A tyrosine sits on a strand near the end of our target, a bacterial elongation factor EFG domain-containing protein, offering a ring to lean on and a backbone to hydrogen bond with. Our binder is an antibody Fv. Every structure and binding change here comes from a model's prediction, and nothing is measured.

Target: MYDGTYHDVDSSELSFKIAGSMALQSAVKQAGVTILEPIMKVEVTTPDEYMGDVIGDLSSKRAQIMGTQKRGNTTIIIAQVPLAELSGYATTLRSLSKGRASYYMEPSHYEEVPKNIQEKIIAKKA

Starting binder: VH: EVQLQQSGAEVVRSGASVKLSCTASGFLLLLSVSHWVKQRPEKGLEWIGWIFLEPLTAYVPKFQGKATMTADTSSNTAYLQLSSLTSEDTAVYYCNAKQKFGKVPKSYWGQGTLVTVSA VL: DIVMTQSQKFMSTSVGDRVSITCKASQNVLEDLAWYQQKPGQSPKLMIYSASNRHTGVPDRFTGSGSGTDFTLTISNMQSEDLADYFCQQSYRRRATFGAGTKLELK

Folding the sequences together gives this model.
């Protein structure tokens, strides 16, 4: 694997913290209630043979695929993915790629939670 | 009103460790990505890493093992610990809190902390 | 790592001049490029984000342009308060990297 830099950002504690953060976080601008969630920029490096499975999985996680870059027999997939969808991602990626893929993520920005999810969060808090 | 206040200058012995602090006022660090940046006069700016919703961190490889970033949401403070100091670690260290809720990013910088490593 | 090259370390200029500072990326970084200003003894200040967008409070005389690998910060009608170091930074690929800087000097 060429791009052998930093990778190690995942844990079960993180998954719990993400869920709690979304439930507690509210960006109240003006008197309205808008629930925001953090969006991560994710880079996945994978052998070409697993690219389809990786992209399919990212899509199921509400990802927006920003682009791909070929590097020999590997592909770098760049996507924006809600942090809430990345719980256990290292384990999932390892399974999809037989341990041959790696990923890196960093915070990008906040986006409004989809309306149907926001309504569930508000109703449960009541 | 909005500011990041960094801890004061440090003079430390080679081989020792130092812990720098960066305290936010006027905004919540919990909602920010805290970056740390090293600056030496002849080397320009070097990105060390970021911390977000501890324990989410990322480090540039050369700082892995050298730098440890932590945060304390109750005190609205981010920390950078540097270990096994050498003369190469003498620099000004900045914290930079970034937030992006809309199209315009917010970027708050601390005033910098000078770390001087003596022989 | 993506290397950000600012080929001129120093630039001599006069008040009123039009100054162009260049930055070249070793790989395509799309428009994920920022420009920072740093005056002596001060922390960096974000001037331009996303290659061409002026940050809040930045005067109209500052213009960012370019995409991909070649980027330019232009200061029209240079003012004495614009004398500073200017750094580019890419954040497209992991390990955001800085250019070495270009220092504007009088004369």
């Amino acid at each position: 694997m060429y791009d052998g830099t930093y990778h190690d950002v995942d844990s079960s504690e993180l998954s719990f913290k993400i869920a709690g953060s979304m439930a507690l976080q509210s960006a109240v601008k003006q008197a309205g209630v808008t629930i925001l969630e953090p969006i991560m920029k994710v880079e996945v490096t994978t052998p070409d043979e697993y690219m389809g499975d990786v992209i399919g999985d990212l899509s199921s996680k509400r990802a927006q695929i920003m682009g791909t870059q070929k590097r020999g027999n590997t592909t770098i997939i760049i996507a924006q993915v809600p942090l809430a969808e990345l719980s256990g991602y290292a384990t999932t990626l390892r399974s999809l790629s037989k341990g041959r893929a790696s990923y890196y993520m960093e915070p990008s920005h906040y986006e409004e939670v989809p309306k149907n999810i926001q309504e569930k969060i508000i109703a449960k808090k009541a | 009103e909005v500011q990041l206040q960094q801890s004061g200058a440090e003079v430390v012995r080679s081989g020792a460790s130092v812990k720098l602090s960066c305290t936010a006022s006027g905004f919540l660090l919990l909602l920010s990505v805290s970056h740390w940046v090293k600056q030496r006069p002849e080397k320009g700016l070097e990105w060390i890493g970021w911390i977000f919703l501890e324990p989410l961190t990322a480090y540039v490889p050369k700082f892995q093992g050298k730098a440890t970033m932590t945060a304390d949401t109750s005190s609205n403070t981010a920390y950078l610990q540097l270990s096994s100091l050498t003369s190469e670690d003498t620099a000004v260290y900045y914290c930079n809190a970034k937030q992006k809720f809309g199209k315009v990013p917010k970027s708050y910088w601390g005033q910098g902390t000078l770390v001087t490593v003596s022989a | 790592d993506i290397v950000m090259t600012q080929s001129q370390k120093f630039m001599s200029t006069s008040v009123g001049d039009r100054v162009s500072i260049t930055c070249k990326a070793s790989q395509n970084v799309l428009e994920d490029l920022a420009w920072y200003q740093q005056k002596p003894g001060q922390s960096p200040k974000l001037m331009i984000y996303s290659a061409s967008n002026r940050h809040t409070g930045v005067p109209d005389r500052f213009t960012g342009s370019g995409s991909g690998t070649d980027f330019t910060l232009t200061i029209s009608n240079m003012q004495s308060e614009d004398l500073a170091d200017y750094f580019c930074q890419q954040s497209y690929r992991r390990r955001a990297t800085f250019g070495a800087g270009t220092k504007l000097e009088l004369k």

That tyrosine is Tyr110. Binder residues are marked HC (heavy chain) or LC (light chain) and numbered sequentially along each chain; unmarked residues are the target's. Each step starts from the best design so far and is judged against it.

Q: Is HC glycine 102 to tyrosine, with LC arginine 95 to proline, a gain-of-affinity change?

A: No, predicted affinity is about unchanged. The new tyrosine touches Leu36, Glu111 and Glu112 and pairs backbones with Tyr110, while the proline makes no lasting contact. Losses elsewhere, at Gln25, Lys17 and Glu43, may offset this. Neither mutation is kept.

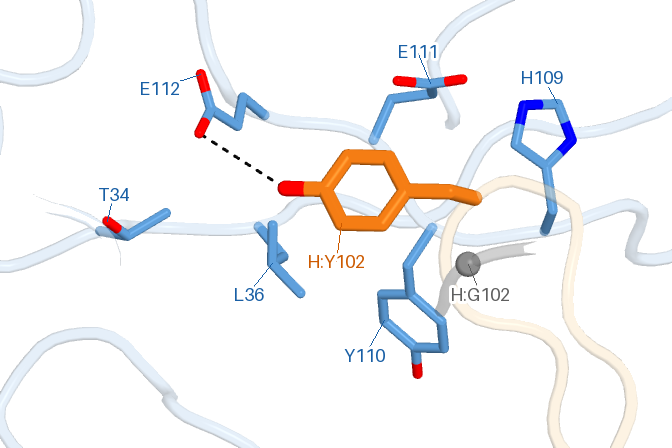
HC glycine 102 to tyrosine near Leu36, Tyr110 and Glu112, with the old binder overlaid on the new pose, the old side chain gray, the new orange and target residues blue. In every panel, a dashed line is a polar contact in that particular model; the text goes by what most predictions agree on, which may be fewer bonds.

Q: What happens to affinity with LC tyrosine 92 to histidine and LC arginine 93 to lysine?

A: Predicted affinity falls. The smaller ring leaves Ile78, and the lysine hydrogen bonds to Gln69 instead of forming a salt bridge with Glu43. Keeping a positive charge apparently does not preserve this loop's fit.

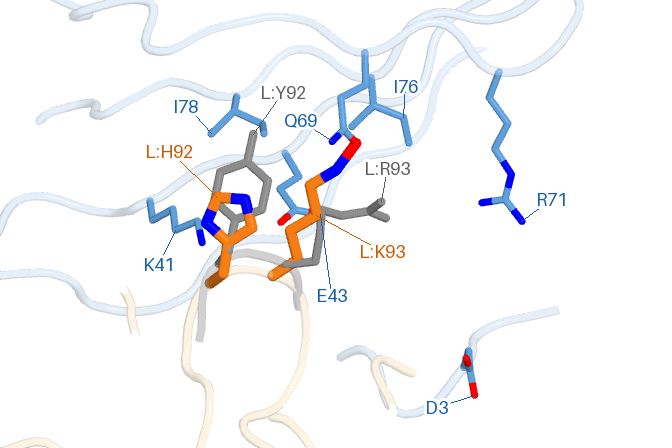
LC tyrosine 92 to histidine and LC arginine 93 to lysine, with Glu43, Gln69 and Ile78.

Q: Is binding lower or higher after HC threonine 57 to proline and HC phenylalanine 101 to methionine?

A: Lower, by prediction. The phenylalanine lay against Leu36 and Tyr110, a natural place for a ring; methionine meets Glu112 instead. The proline finds no partner, and the binder shifts position.

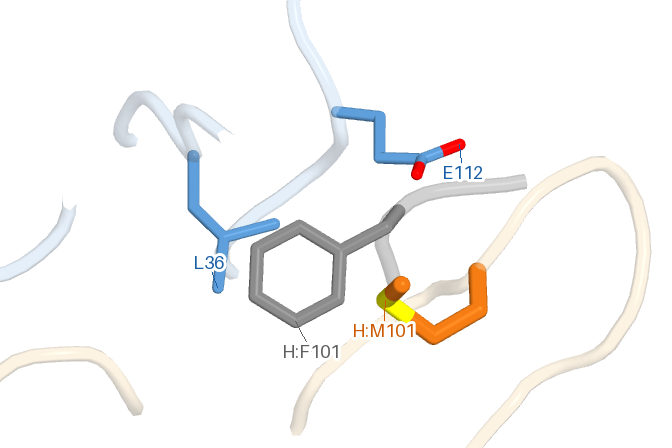
HC phenylalanine 101 to methionine, with Leu36 and Glu112, the old binder overlaid on the new pose.

Q: Do HC leucine 56 to tryptophan and LC arginine 94 to serine gain affinity?

A: No, they reduce predicted affinity. The leucine sat among hydrophobic Val9, Leu14, Leu83 and Met105; tryptophan, perhaps a poorer fit, loses both target leucines. The serine hydrogen bonds to Glu43 but gives up Tyr104.

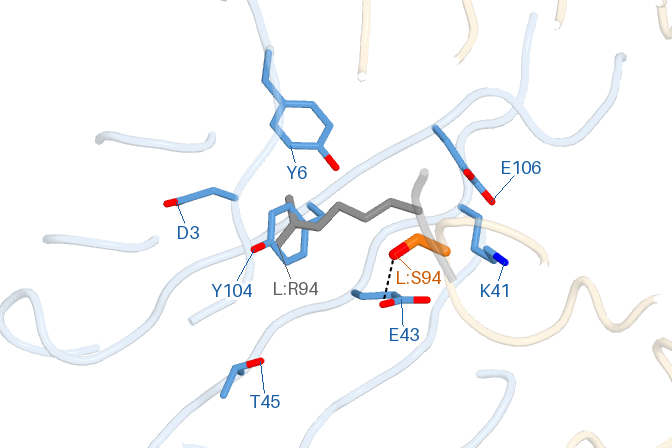
LC arginine 94 to serine, with Glu43 and Tyr104.

Q: What do HC glutamate 54 to aspartate and LC tyrosine 92 to tryptophan do to affinity?

A: Predicted affinity holds steady. The aspartate retains a backbone hydrogen bond to Lys17, and the tryptophan still meets Lys41 and Ile78. We stay with the starting design.

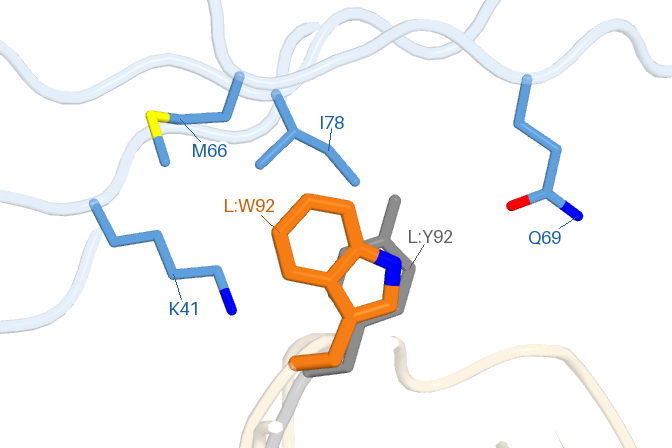
LC tyrosine 92 to tryptophan, with Lys41 and Ile78.

Q: Is binding lower or higher after HC tryptophan 50 to tyrosine, HC proline 55 to leucine, LC arginine 93 to asparagine and LC arginine 95 to lysine?

A: Far lower, the model predicts. HC Tyr50 keeps Pro107 but loses Glu106 and the hydrogen bond to Tyr104, and neutral LC Asn93 cannot form the Glu43 salt bridge. HC Leu55 reaches Glu13 and Leu14, LC Lys95 holds nothing, and the binder moves. No single mutation can be blamed.

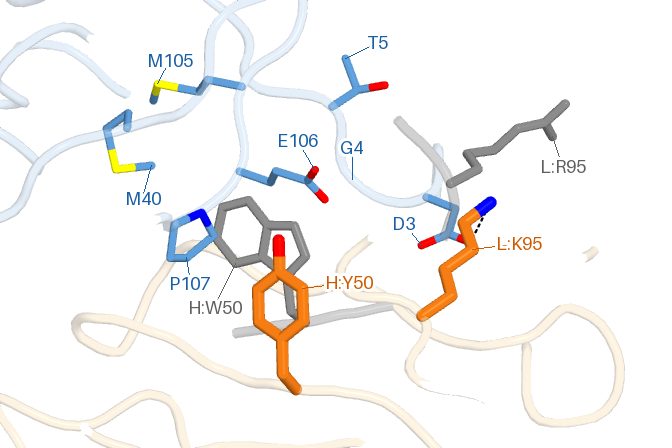
HC tryptophan 50 to tyrosine and LC arginine 95 to lysine, with Met105, Glu106 and Pro107.

Q: Is there a gain from HC leucine 31 to lysine, HC phenylalanine 101 to tryptophan, LC arginine 93 to isoleucine and LC arginine 94 to tyrosine?

A: No, computed affinity drops. The lysine only grazes Gln25 and Tyr110, and the tryptophan loses Leu36. Acidic Glu43 also loses both neighboring positive charges, a plausible cost.

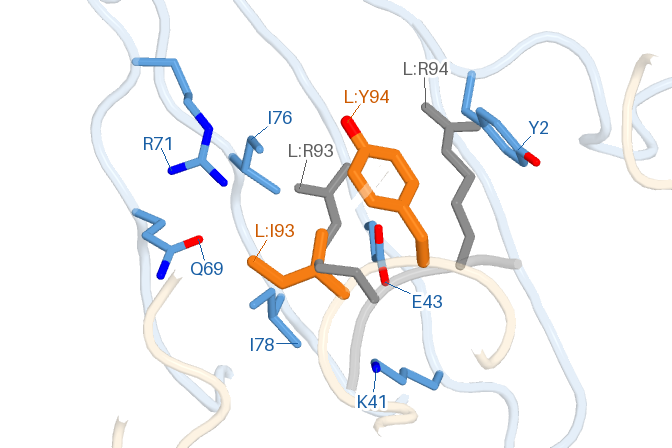
LC arginine 93 to isoleucine and LC arginine 94 to tyrosine, with Lys41, Glu43 and Arg71.

Q: What happens to affinity with HC leucine 28 to isoleucine, HC proline 55 to isoleucine, HC glycine 102 to tyrosine and LC arginine 95 to proline?

A: Predicted affinity rises, and all four carry forward. HC Ile28 finds Leu24 and Val28, nonpolar helix residues that suit it. Where proline hardly met the target, HC Ile55 rests against Glu13, Leu14 and Lys17, its backbone bonding to Thr5. HC Glu54 now forms a salt bridge with Lys17, and HC Tyr102 again pairs with Tyr110. The tyrosine and LC proline were neutral as a pair, so the isoleucines probably matter, though we cannot separate them.

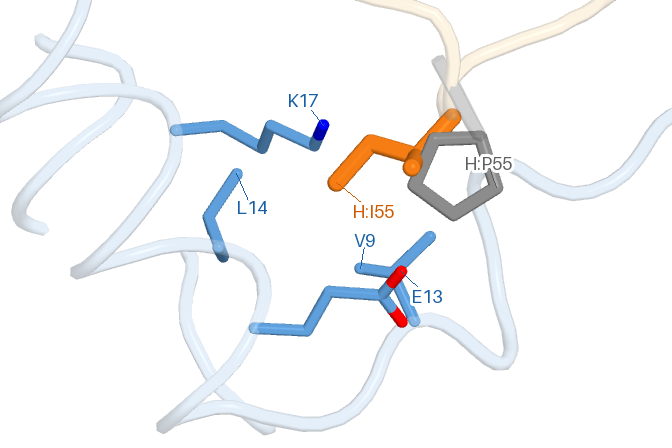
HC proline 55 to isoleucine, with Glu13, Leu14 and Lys17.

Q: Is binding lower or higher after HC glutamine 99 to threonine and HC tyrosine 102 to leucine?

A: Neither; the prediction is essentially the same. The leucine keeps Leu36 but drops Glu111 and the Tyr110 pairing, suggesting those are dispensable here. HC position 99 contributes little contact either way. Neither mutation is adopted.

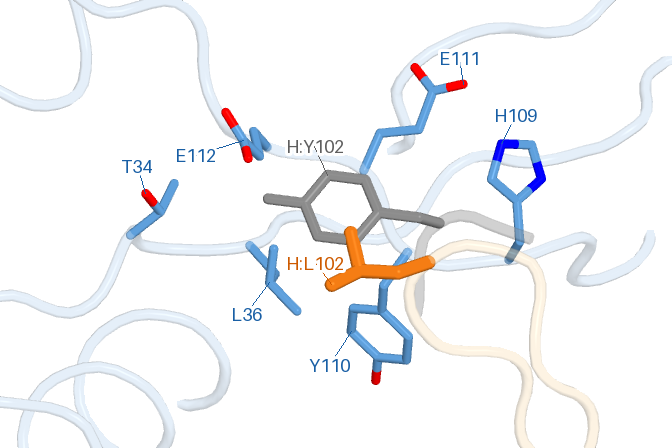
HC tyrosine 102 to leucine, with Leu36, Tyr110 and Glu111.

Q: Is HC valine 33 to threonine, with LC asparagine 53 to threonine, a gain-of-affinity change?

A: Yes, predicted affinity improves, and both join the best design so far. HC Thr33, shaped much like valine, still touches Pro107, and LC position 53 remains out of steady contact. The contacts do not explain this gain.

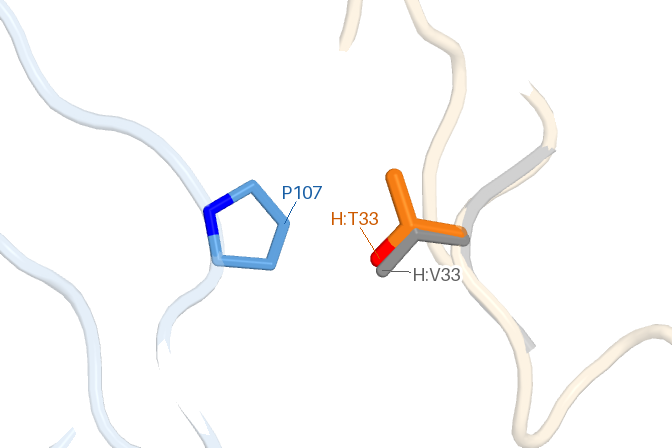
HC valine 33 to threonine, with Pro107.

Q: How does affinity respond to HC leucine 30 to arginine, HC isoleucine 55 to valine, HC tyrosine 59 to tryptophan and HC phenylalanine 101 to tryptophan?

A: It falls in the model. The shorter valine gains Val9 but loses Thr5, Glu13 and Leu14, and HC Trp59 trades backbone pairing with Asp3 for contact with Gly4. HC Arg30 and HC Trp101 keep their predecessors' partners, so the cost may lie in HC CDR2.

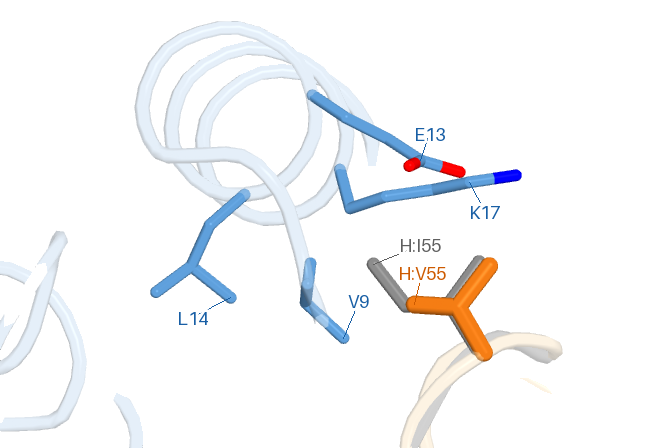
HC isoleucine 55 to valine, with Val9, Glu13, Leu14 and Lys17.

Q: Is binding lower or higher after HC alanine 58 to leucine and HC phenylalanine 101 to isoleucine?

A: Predicted binding is lower. The leucine swaps Tyr6 for Tyr104, and the hydrogen bond from HC Trp50 to Tyr104 disappears, possibly through crowding. The isoleucine keeps Tyr110 but misses Leu36.

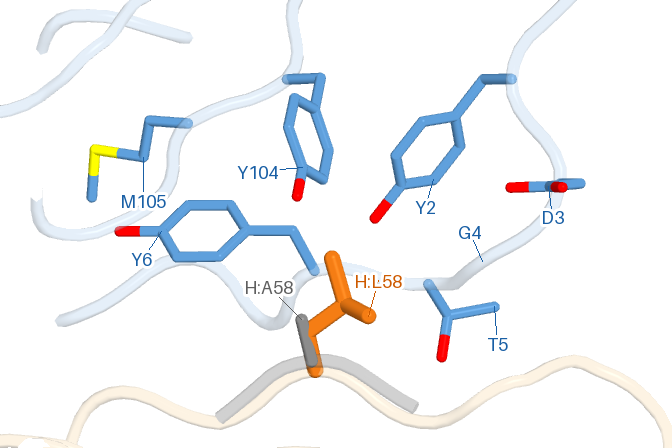
HC alanine 58 to leucine, with Tyr6 and Tyr104.

Q: Do HC leucine 56 to methionine and HC alanine 58 to leucine gain affinity?

A: No, they reduce predicted affinity. The methionine stays in the hydrophobic patch, exchanging Val9 for Met40. With HC Leu58, hydrogen bonds to Tyr104 and Thr5 vanish again, which points toward that shared mutation.

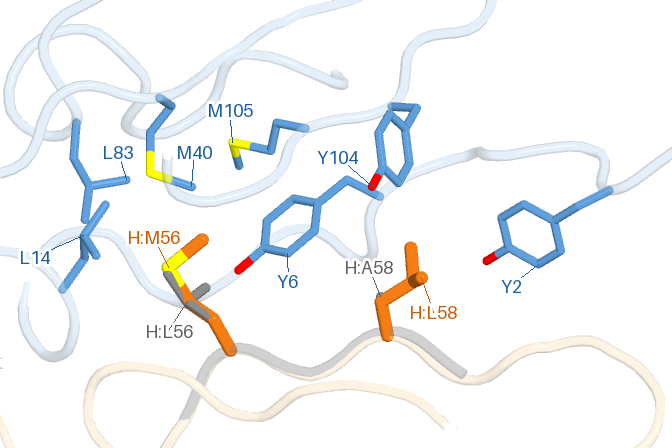
HC leucine 56 to methionine and HC alanine 58 to leucine, with Tyr6, Met40, Leu83 and Tyr104.

Q: What happens to affinity with HC leucine 31 to proline, HC leucine 56 to tyrosine, HC tyrosine 59 to threonine and LC tyrosine 92 to phenylalanine?

A: Computed affinity falls. The proline leaves Ser21 and Gln25, HC Tyr56 loses Tyr6 and Val9, and the threonine releases Asp3. LC Phe92 exchanges a Gln69 hydrogen bond for Lys41 and Ile78. The HC seems to loosen in several places.

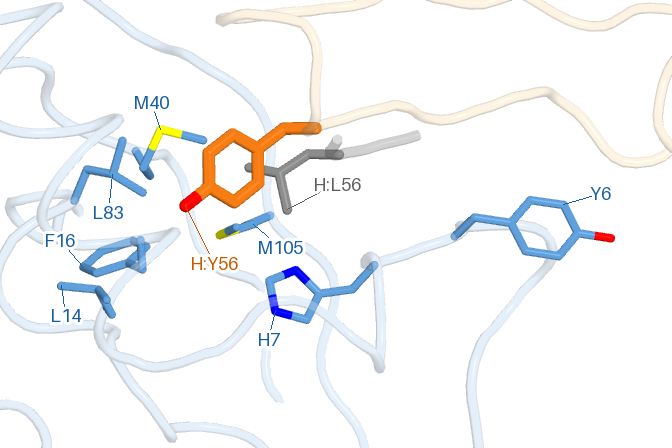
HC leucine 56 to tyrosine, with Tyr6, Leu83 and Met105.

Q: Is binding lower or higher after HC alanine 58 to valine and LC tyrosine 92 to leucine?

A: Lower, as modelled. The valine adds Tyr2 and Tyr104 to its Tyr6 contact, while the leucine loses the Gln69 hydrogen bond and merely brushes Lys41. Either could be responsible; extra contacts guarantee nothing.

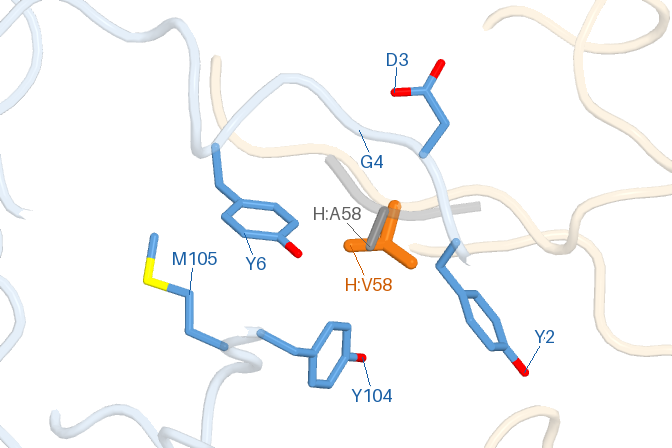
HC alanine 58 to valine, with Tyr2, Tyr6 and Tyr104.

Q: Is there a gain from HC leucine 31 to isoleucine, HC threonine 33 to valine, HC phenylalanine 101 to tyrosine and HC tyrosine 102 to phenylalanine?

A: No, predicted affinity declines. HC Phe102 lets go of the target, HC Ile31 trades Gln25 for Leu24, and HC Val33 and HC Tyr101 keep the same partners as before. The valine also undoes part of an earlier gain, so the cause is unclear.

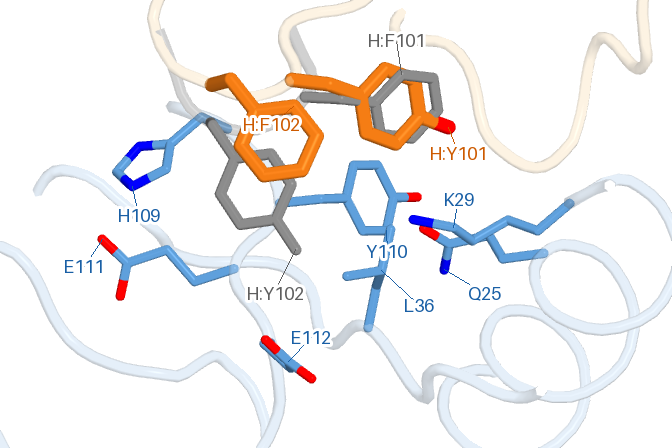
HC phenylalanine 101 to tyrosine and HC tyrosine 102 to phenylalanine, with Leu36, Tyr110 and Glu111.

The best design overall carries HC Ile28, Thr33, Ile55 and Tyr102 with LC Thr53 and Pro95. It is predicted to bind far better than the start, with moderate confidence in its interface.

Final binder: VH: EVQLQQSGAEVVRSGASVKLSCTASGFILLLSTSHWVKQRPEKGLEWIGWIFLEILTAYVPKFQGKATMTADTSSNTAYLQLSSLTSEDTAVYYCNAKQKFYKVPKSYWGQGTLVTVSA VL: DIVMTQSQKFMSTSVGDRVSITCKASQNVLEDLAWYQQKPGQSPKLMIYSASTRHTGVPDRFTGSGSGTDFTLTISNMQSEDLADYFCQQSYRRPATFGAGTKLELK

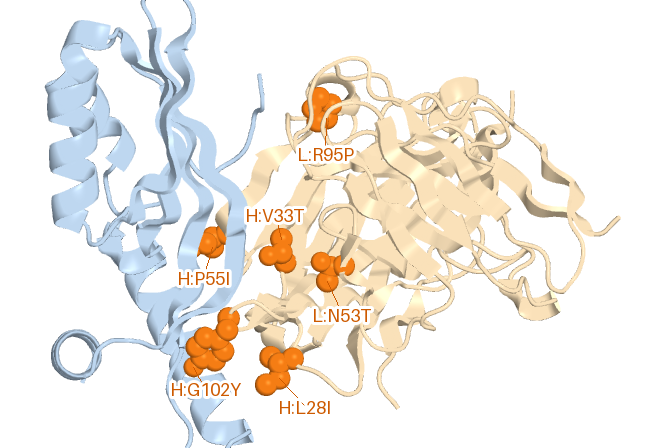
The final complex, target pale blue and binder pale orange, with side chains changed from the start as orange spheres.

So what does this target want? Mutations always came in groups, so preferences at single positions are inferences. The predictions favor aliphatic side chains on its helices: HC Ile28 at Leu24 and Val28, HC Leu31 at Ser21 and Gln25, and HC Ile55 at Leu14, with acidic HC Glu54 near Lys17. They favor HC Leu56 in the patch around Leu83 and Met105, and little HC Ala58 beside Tyr6, in a stretch whose backbone pairs with Asp3 and Thr5.

On the strands, they favor HC Trp50 at Tyr104, HC Thr33 at Pro107, HC Phe101 against Leu36 and Tyr110, and LC Arg93 and Arg94 near Gln69 and Glu43. HC position 102 appears to accept tyrosine or leucine, and LC position 92 tyrosine or tryptophan. The predictions argue against enlarging HC position 56 or 58, or replacing HC Leu31, HC Phe101 or those two LC arginines.